# Designing a nanobody against TusB

The target was TusB from Gammaproteobacteria, a subunit of a sulfurtransferase complex.

Target sequence: MTGRVHVLSKAPDHPRHQRCLTMLGPGDTLVLTATALKRLAHREPLDGVQAGRILALTEAPENLTLPPGCTAITHAAFVEQVLTAHQPVFW

Starting nanobody (VHH, 121 residues): QVQLQESGGGLVQAGGSLRLSCAASRSISGFSKMNWYRQPPGMQRELVATITRSGSIDYADSVKGRFTISRDRARNTVYLQMNSLKPEDTGVYYCNALRSEEDLGLVDSYWGQGTQVTVSS

Co-folded model of the target and the binder:
Amino acid sequence: MTGRVHVLSKAPDHPRHQRCLTMLGPGDTLVLTATALKRLAHREPLDGVQAGRILALTEAPENLTLPPGCTAITHAAFVEQVLTAHQPVFW
Amino acid sequence: QVQLQESGGGLVQAGGSLRLSCAASRSISGFSKMNWYRQPPGMQRELVATITRSGSIDYADSVKGRFTISRDRARNTVYLQMNSLKPEDTGVYYCNALRSEEDLGLVDSYWGQGTQVTVSS
Repeated sequence: MTGRVHVLSKAPDHPRHQRCLTMLGPGDTLVLTATALKRLAHREPLDGVQAGRILALTEAPENLTLPPGCTAITHAAFVEQVLTAHQPVFW
Repeated sequence: QVQLQESGGGLVQAGGSLRLSCAASRSISGFSKMNWYRQPPGMQRELVATITRSGSIDYADSVKGRFTISRDRARNTVYLQMNSLKPEDTGVYYCNALRSEEDLGLVDSYWGQGTQVTVSS
């Protein structure tokens, strides 16, 4: 895996939220967690997001509207499958 | 890959009925949940009805008693029977399926293209 994993916890109105999105490329994985998940309630939540994989970190995927191109992942799976790869960038 | 195709939308007078169908390209027995959403003009998509693998069913308050979700596993199809339609029910209706990979801790989401429902007063 040559891309980076970006873990974004800041809400959509936080400056680091948009800054994170500007750093993404097609080989990267974006992980939305905590208040960043509020982005999924937007009309076009993945517009302008250039990551090759987009994950929503949640134990309750039924409480989210998962748009095309977004996969929900549990915390356990996130630890085992994502954090065992390259060291992620936290935002 | 899973493909979902909605059909059955159209123009109907208030008080009328429509039946929406969602045909899946693969067995629907593999989905943990199937949903109907709708998107009214200029608004966000909203959940309308849910049916789980086990057969549990839930509805948005605005459609309870008027809409019925059902499925036909042999035809890989989920239905939404919409009765007593109101102008407020106007929108694009989307079929959505969740596939849970329990041993991998992943949930994938699949969407159809949508079918237009227009309810005239």

The site on TusB centred on a strand, T71 to I73, and the preceding loop, which includes T65, L66 and P68. Helical residues such as P61, E62 and Q81 flanked it. Numbering is sequential along each chain and follows no antibody scheme.

The nanobody's third binding loop, CDR3, initially lay along this strand. From its framework, Y37 and W111 rested on the target loop, while G42 and Q44 hydrogen-bonded to target R43 and A41, respectively.

Every structure, gain and loss described here was computed rather than measured. Each mutant was built on the best design so far, the current lead, and compared with it.

## 1. L106I and D108E

Binder L106 lay against target T71 and I73, and binder D108 hydrogen-bonded to T71. Swapping both left the predicted hold looser than the starting design's. The mutant could not be placed reliably, and neither swap could be blamed alone.

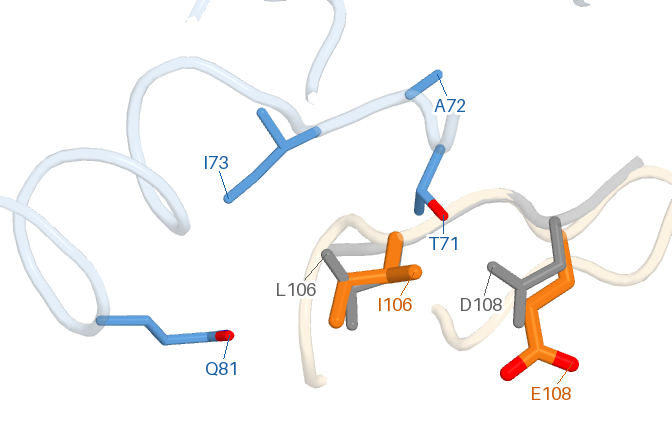
L106I and D108E overlaid on the earlier pose, with old side chains gray, new ones orange, and target T71, A72, I73 and Q81 blue. Each close-up shows one of several predicted models, with close polar atoms joined by dashes; the text counts only contacts that most of the models share.

## 2. K33N and G105Y

Binder K33, in CDR1, grazed target E62, while binder G105 shared a backbone hydrogen bond with target T74. Grafting these swaps onto the current lead loosened its modelled grip. No dependable structure emerged. Tyrosine may have crowded the backbone pairing, or the lost charge near E62 may have mattered.

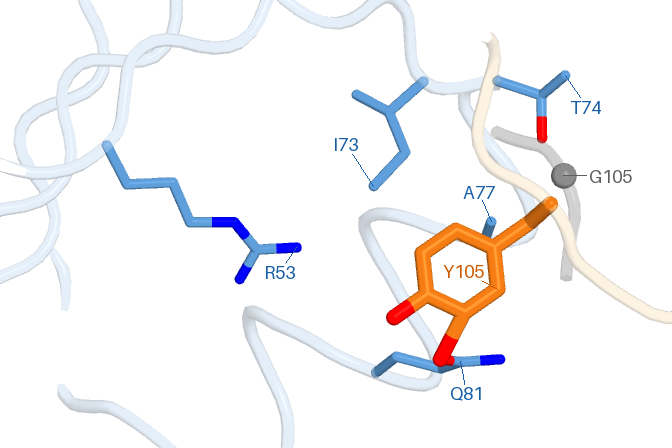
G105Y with target R53, I73, T74, A77 and Q81.

## 3. L106F

This swap changed only the leucine resting on target T71 and I73. The mutant was predicted to bind less strongly than the current lead. Its contacts were uncertain, but because phenylalanine is also hydrophobic, the loss suggested that size or shape mattered here.

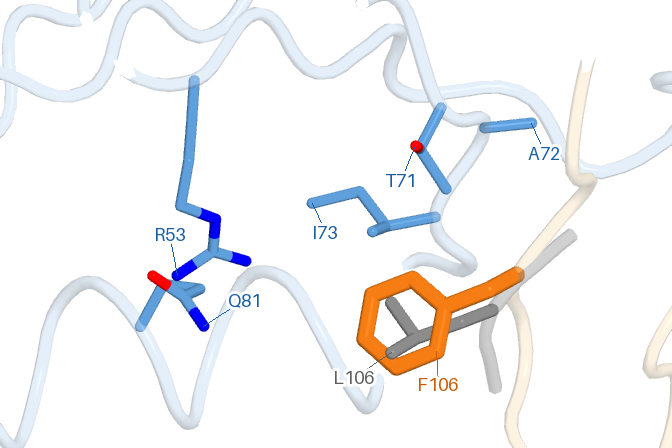
L106F with target R53, T71 and I73.

## 4. L106Y

Tyrosine replaced the same leucine over target T71 and I73. Introducing it lowered the computed affinity. No clear pose resulted, though a second aromatic loss suggested that a broad ring suited this patch poorly, with or without a hydroxyl.

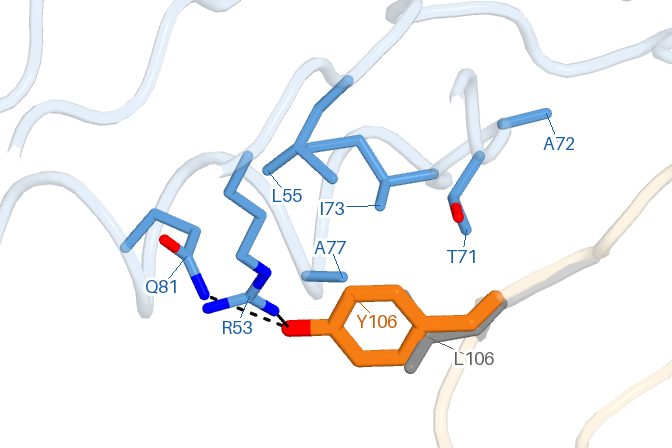
L106Y with target R53, L55, T71 and I73.

## 5. L104I and D108R

Binder L104 hydrogen-bonded through its backbone to target Q81, and binder D108 bonded to target T71. The two swaps were predicted to disfavor complex formation. The binding geometry was unresolved. A long, positive arginine might not reproduce aspartate's bond, but its effect was not isolated.

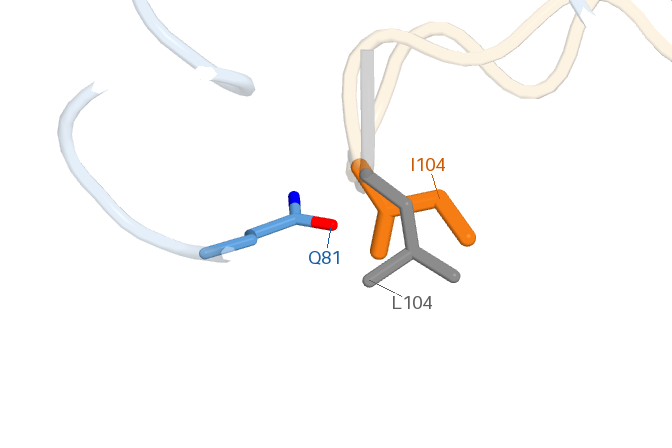
L104I with target Q81.

## 6. L104I and L106V

The first leucine's backbone bonded to target Q81, and the second leucine covered target T71 and I73. Predicted affinity for this mutant went down. No trustworthy contacts were available. Both replacements branch next to the backbone, which may have altered the loop's shape.

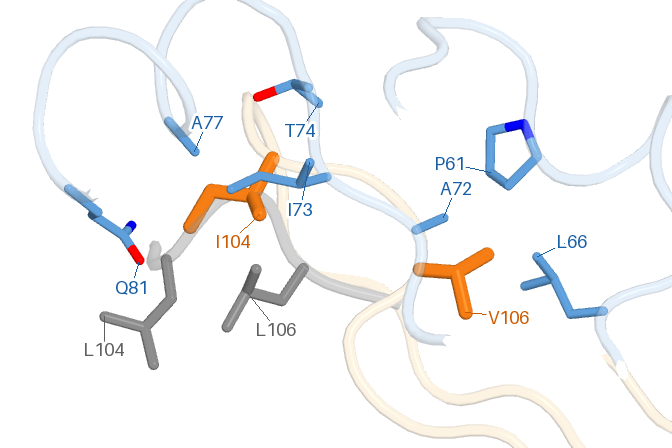
L104I and L106V overlaid on the earlier pose, with target A72, I73, T74 and Q81.

## 7. L104F

An aromatic ring replaced the leucine side chain at the backbone link to target Q81. This left the modelled hold looser than the current lead's. The mutant's placement was uncertain, but extra hydrophobic bulk seemed unhelpful here.

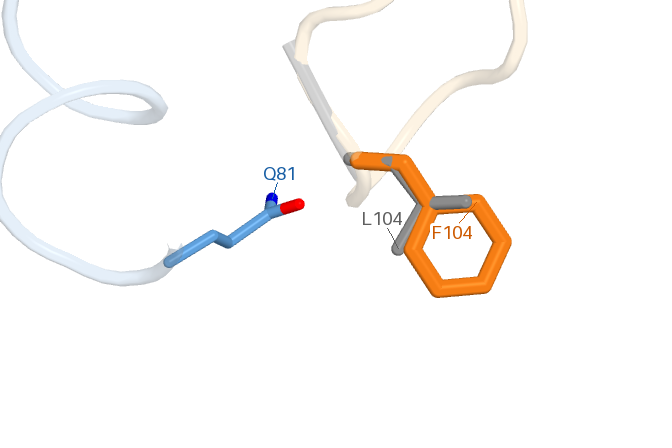
L104F with target Q81.

## 8. L106G and V107P

Binder L106 touched target T71 and I73, while binder V107 leaned on target P61 and paired backbones with target A72. Together, the swaps loosened the predicted grip. No reliable pose was found. Glycine removes the packing side chain and proline removes the backbone NH, so either could have disturbed the fit along the strand.

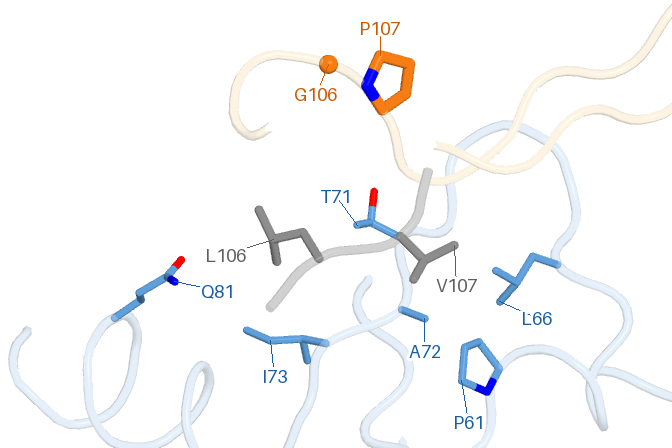
L106G and V107P overlaid on the earlier pose, with target P61, T71, A72 and I73.

## 9. L104I

This time isoleucine was tested alone at the backbone link to target Q81. In the prediction, the mutant seemed to bind less strongly than the current lead, still the starting design. Without a settled pose, contacts could not explain why moving a single branch mattered.

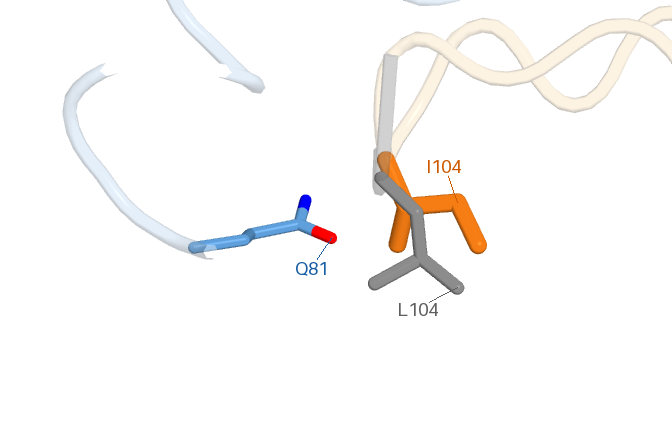
L104I beside target Q81.

## 10. L104K

Lysine brought a positive charge to the position whose backbone bonded to target Q81. Introducing it raised the predicted affinity, and this mutant became the current lead.

K104 kept the same bond and gained no new partner, so the contacts did not explain the improvement. A flexible, charged side chain may have suited a position with no packing role better than leucine, isoleucine or phenylalanine did.

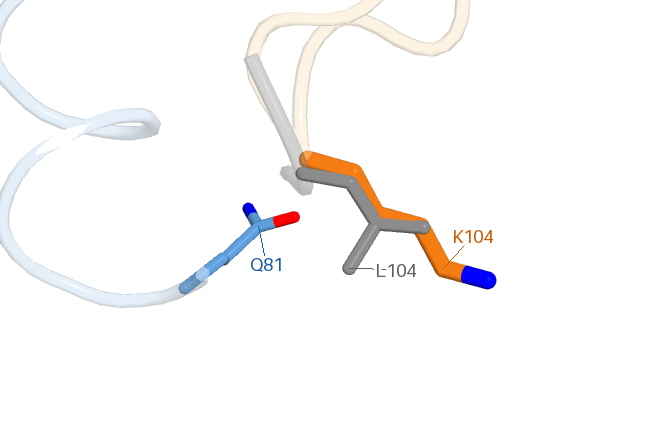
L104K with target Q81.

## 11. L106K

Lysine next replaced the leucine lying on target T71 and I73. The swap was predicted to strongly disfavor complex formation. Its contacts could not be established. Placing a charge against isoleucine, with target R53 nearby, was plausibly costly.

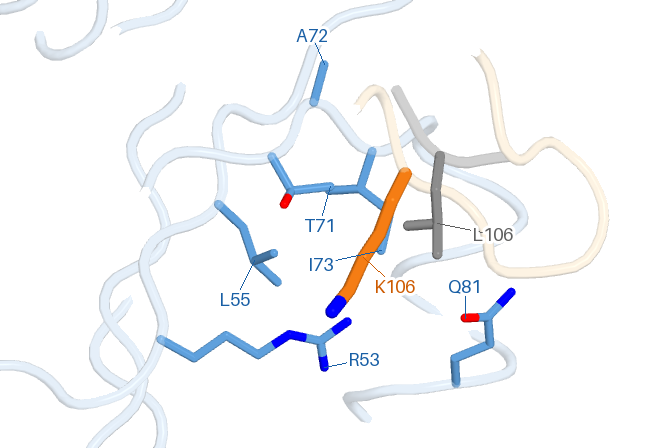
L106K overlaid on the earlier pose, with target R53, L55, T71 and I73.

## 12. L98I and L106Y

Binder L98, in CDR3, only brushed target L66, whereas binder L106 sat against target T71 and I73. Predicted affinity fell sharply. No firm pose emerged. L106Y had already lost on its own and probably contributed, leaving the role of L98I unknown.

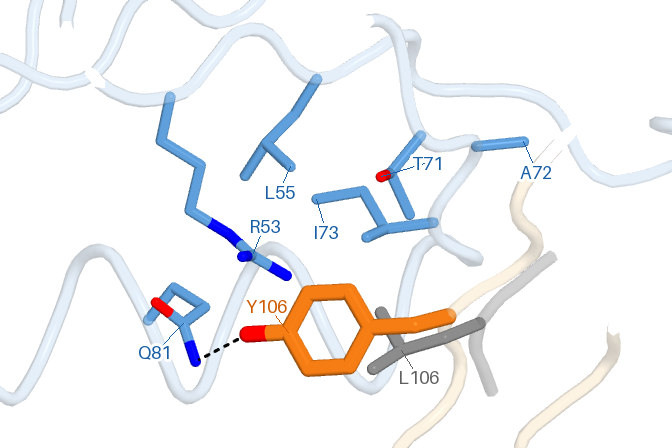
L106Y with target R53, L55, T71 and I73.

## 13. G105N and S109G

Binder G105 paired backbones with target T74. Binder S109 nestled against target L66 and hydrogen-bonded to its backbone. The swaps left the computed hold far looser than the current lead's. The complex was poorly defined, but losing serine's hydroxyl or adding bulk at the glycine could each have broken an anchor.

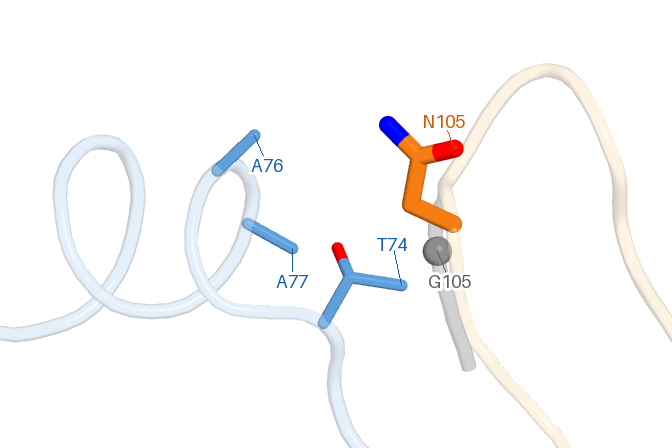
G105N with target T74, A76 and A77.

## 14. L98F and K104T

Binder L98 made glancing contact with target L66, and the backbone of binder K104 bonded to target Q81. Grafting in these swaps greatly loosened the predicted grip. New contacts were unclear. Giving up the favorable lysine probably hurt, and the ring at position 98 may have added to the cost.

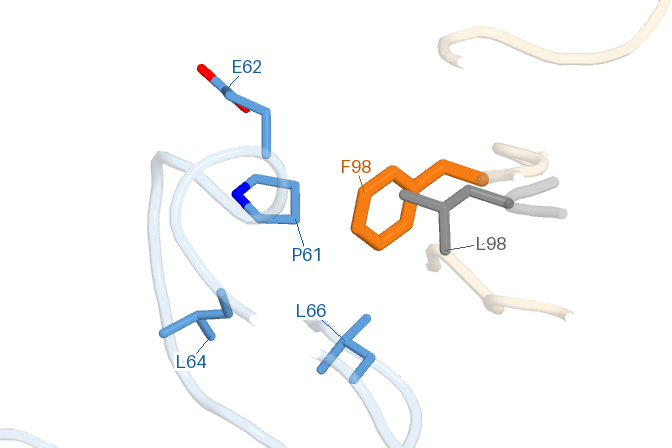
L98F with target P61, E62, L64 and L66.

## 15. L98T and L106Y

These swaps replaced one leucine that skimmed target L66 and another that covered target T71 and I73. The mutant was expected to bind far less strongly than the current lead. It had no dependable placement. As in mutant 12, tyrosine was a likely contributor, and changing position 98 did not rescue it.

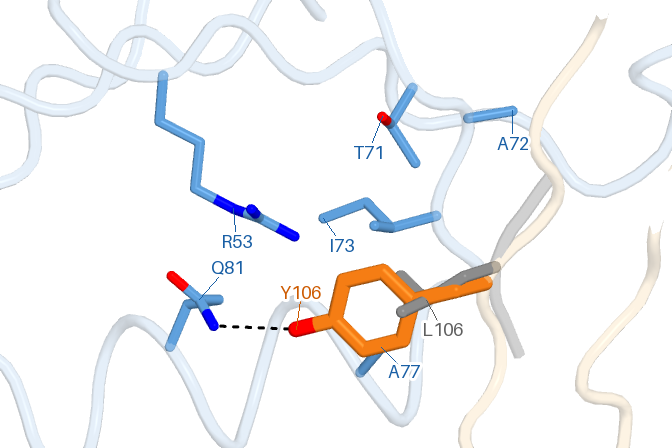
L106Y with target R53, T71, I73 and A77.

## 16. G105I and D108S

Binder G105 and D108 hydrogen-bonded to target T74 and T71, respectively. Introducing both swaps lowered the modelled affinity greatly, and the pose was uncertain. Every replacement of G105 had accompanied a loss, suggesting a need for glycine's small size or flexibility, although each came with another swap.

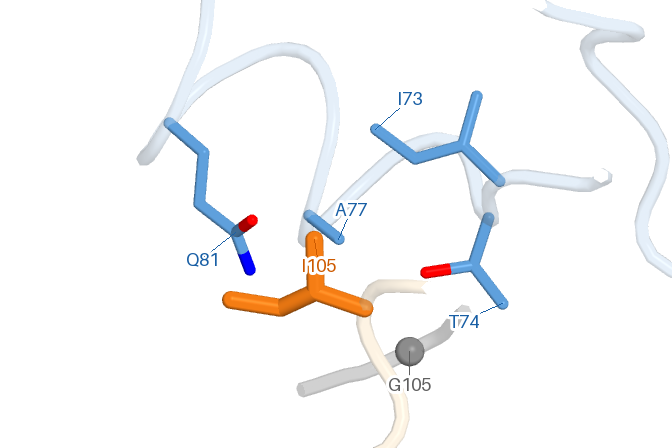
G105I overlaid on the earlier pose, with target I73, T74, A77 and Q81.

## 17. K33R and R99K

Binder K33 scarcely reached target E62, and binder R99 had no consistent target partner. These charge-preserving swaps were predicted to strongly favor complex formation, and both entered the current lead.

R33 now rested against target E62, while K99 still made no lasting contact. Arginine's longer reach and broad, positive tip plausibly suited the glutamate. However, neither swap was tested alone, and R99K might have helped by shaping CDR3.

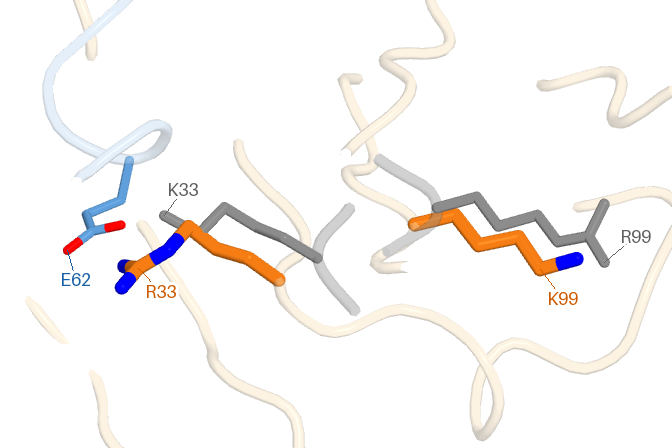
K33R and R99K with target E62.

## 18. S29D and V107T

Binder S29, in CDR1, had no persistent target contact. Binder V107 touched target P61 and paired backbones with target A72. Predicted affinity went up, and both swaps were kept.

T107 preserved both interactions, probably because threonine resembles valine in shape, while D29 found no regular partner. Elsewhere, binder L98 gained contact with target E62. A small loop adjustment may have helped, but neither swap could be credited individually.

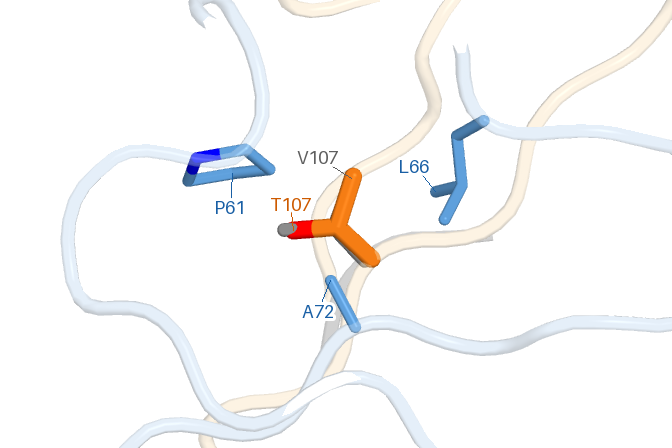
V107T with target P61, L66 and A72.

## The resulting design and its lessons

Mutant 18 was the best design overall. It carried S29D, K33R, R99K, L104K and V107T, and was predicted to bind far better than the start, with a confidently modelled interface.

Final sequence: QVQLQESGGGLVQAGGSLRLSCAASRSIDGFSRMNWYRQPPGMQRELVATITRSGSIDYADSVKGRFTISRDRARNTVYLQMNSLKPEDTGVYYCNALKSEEDKGLTDSYWGQGTQVTVSS

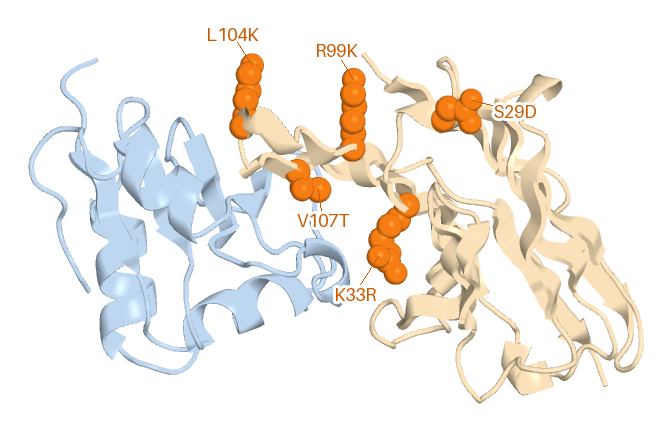
The final complex, with the target pale blue, the binder pale orange and side chains changed from the start as orange spheres.

The predictions favored a CDR3 whose backbone bonded along the target: binder position 104 to Q81, 105 to T74 and 107 to A72. Lysine did best at 104, glycine was safest at 105, and valine or threonine fitted at 107. Leucine at 106 was preferred for covering target T71 and I73.

Around that core, the favored design kept short hydrogen-bonding side chains at binder D108 and S109, and set binder R33 and L98 against target E62. The framework contacts from aromatic Y37 and W111, and from G42 and Q44, persisted but were never varied.

The clearest predicted liabilities were aromatic residues or lysine at binder position 106, and isoleucine or phenylalanine at 104. Replacing G105, D108 or S109, or putting proline at 107, also looked best avoided, though that evidence came only from paired swaps.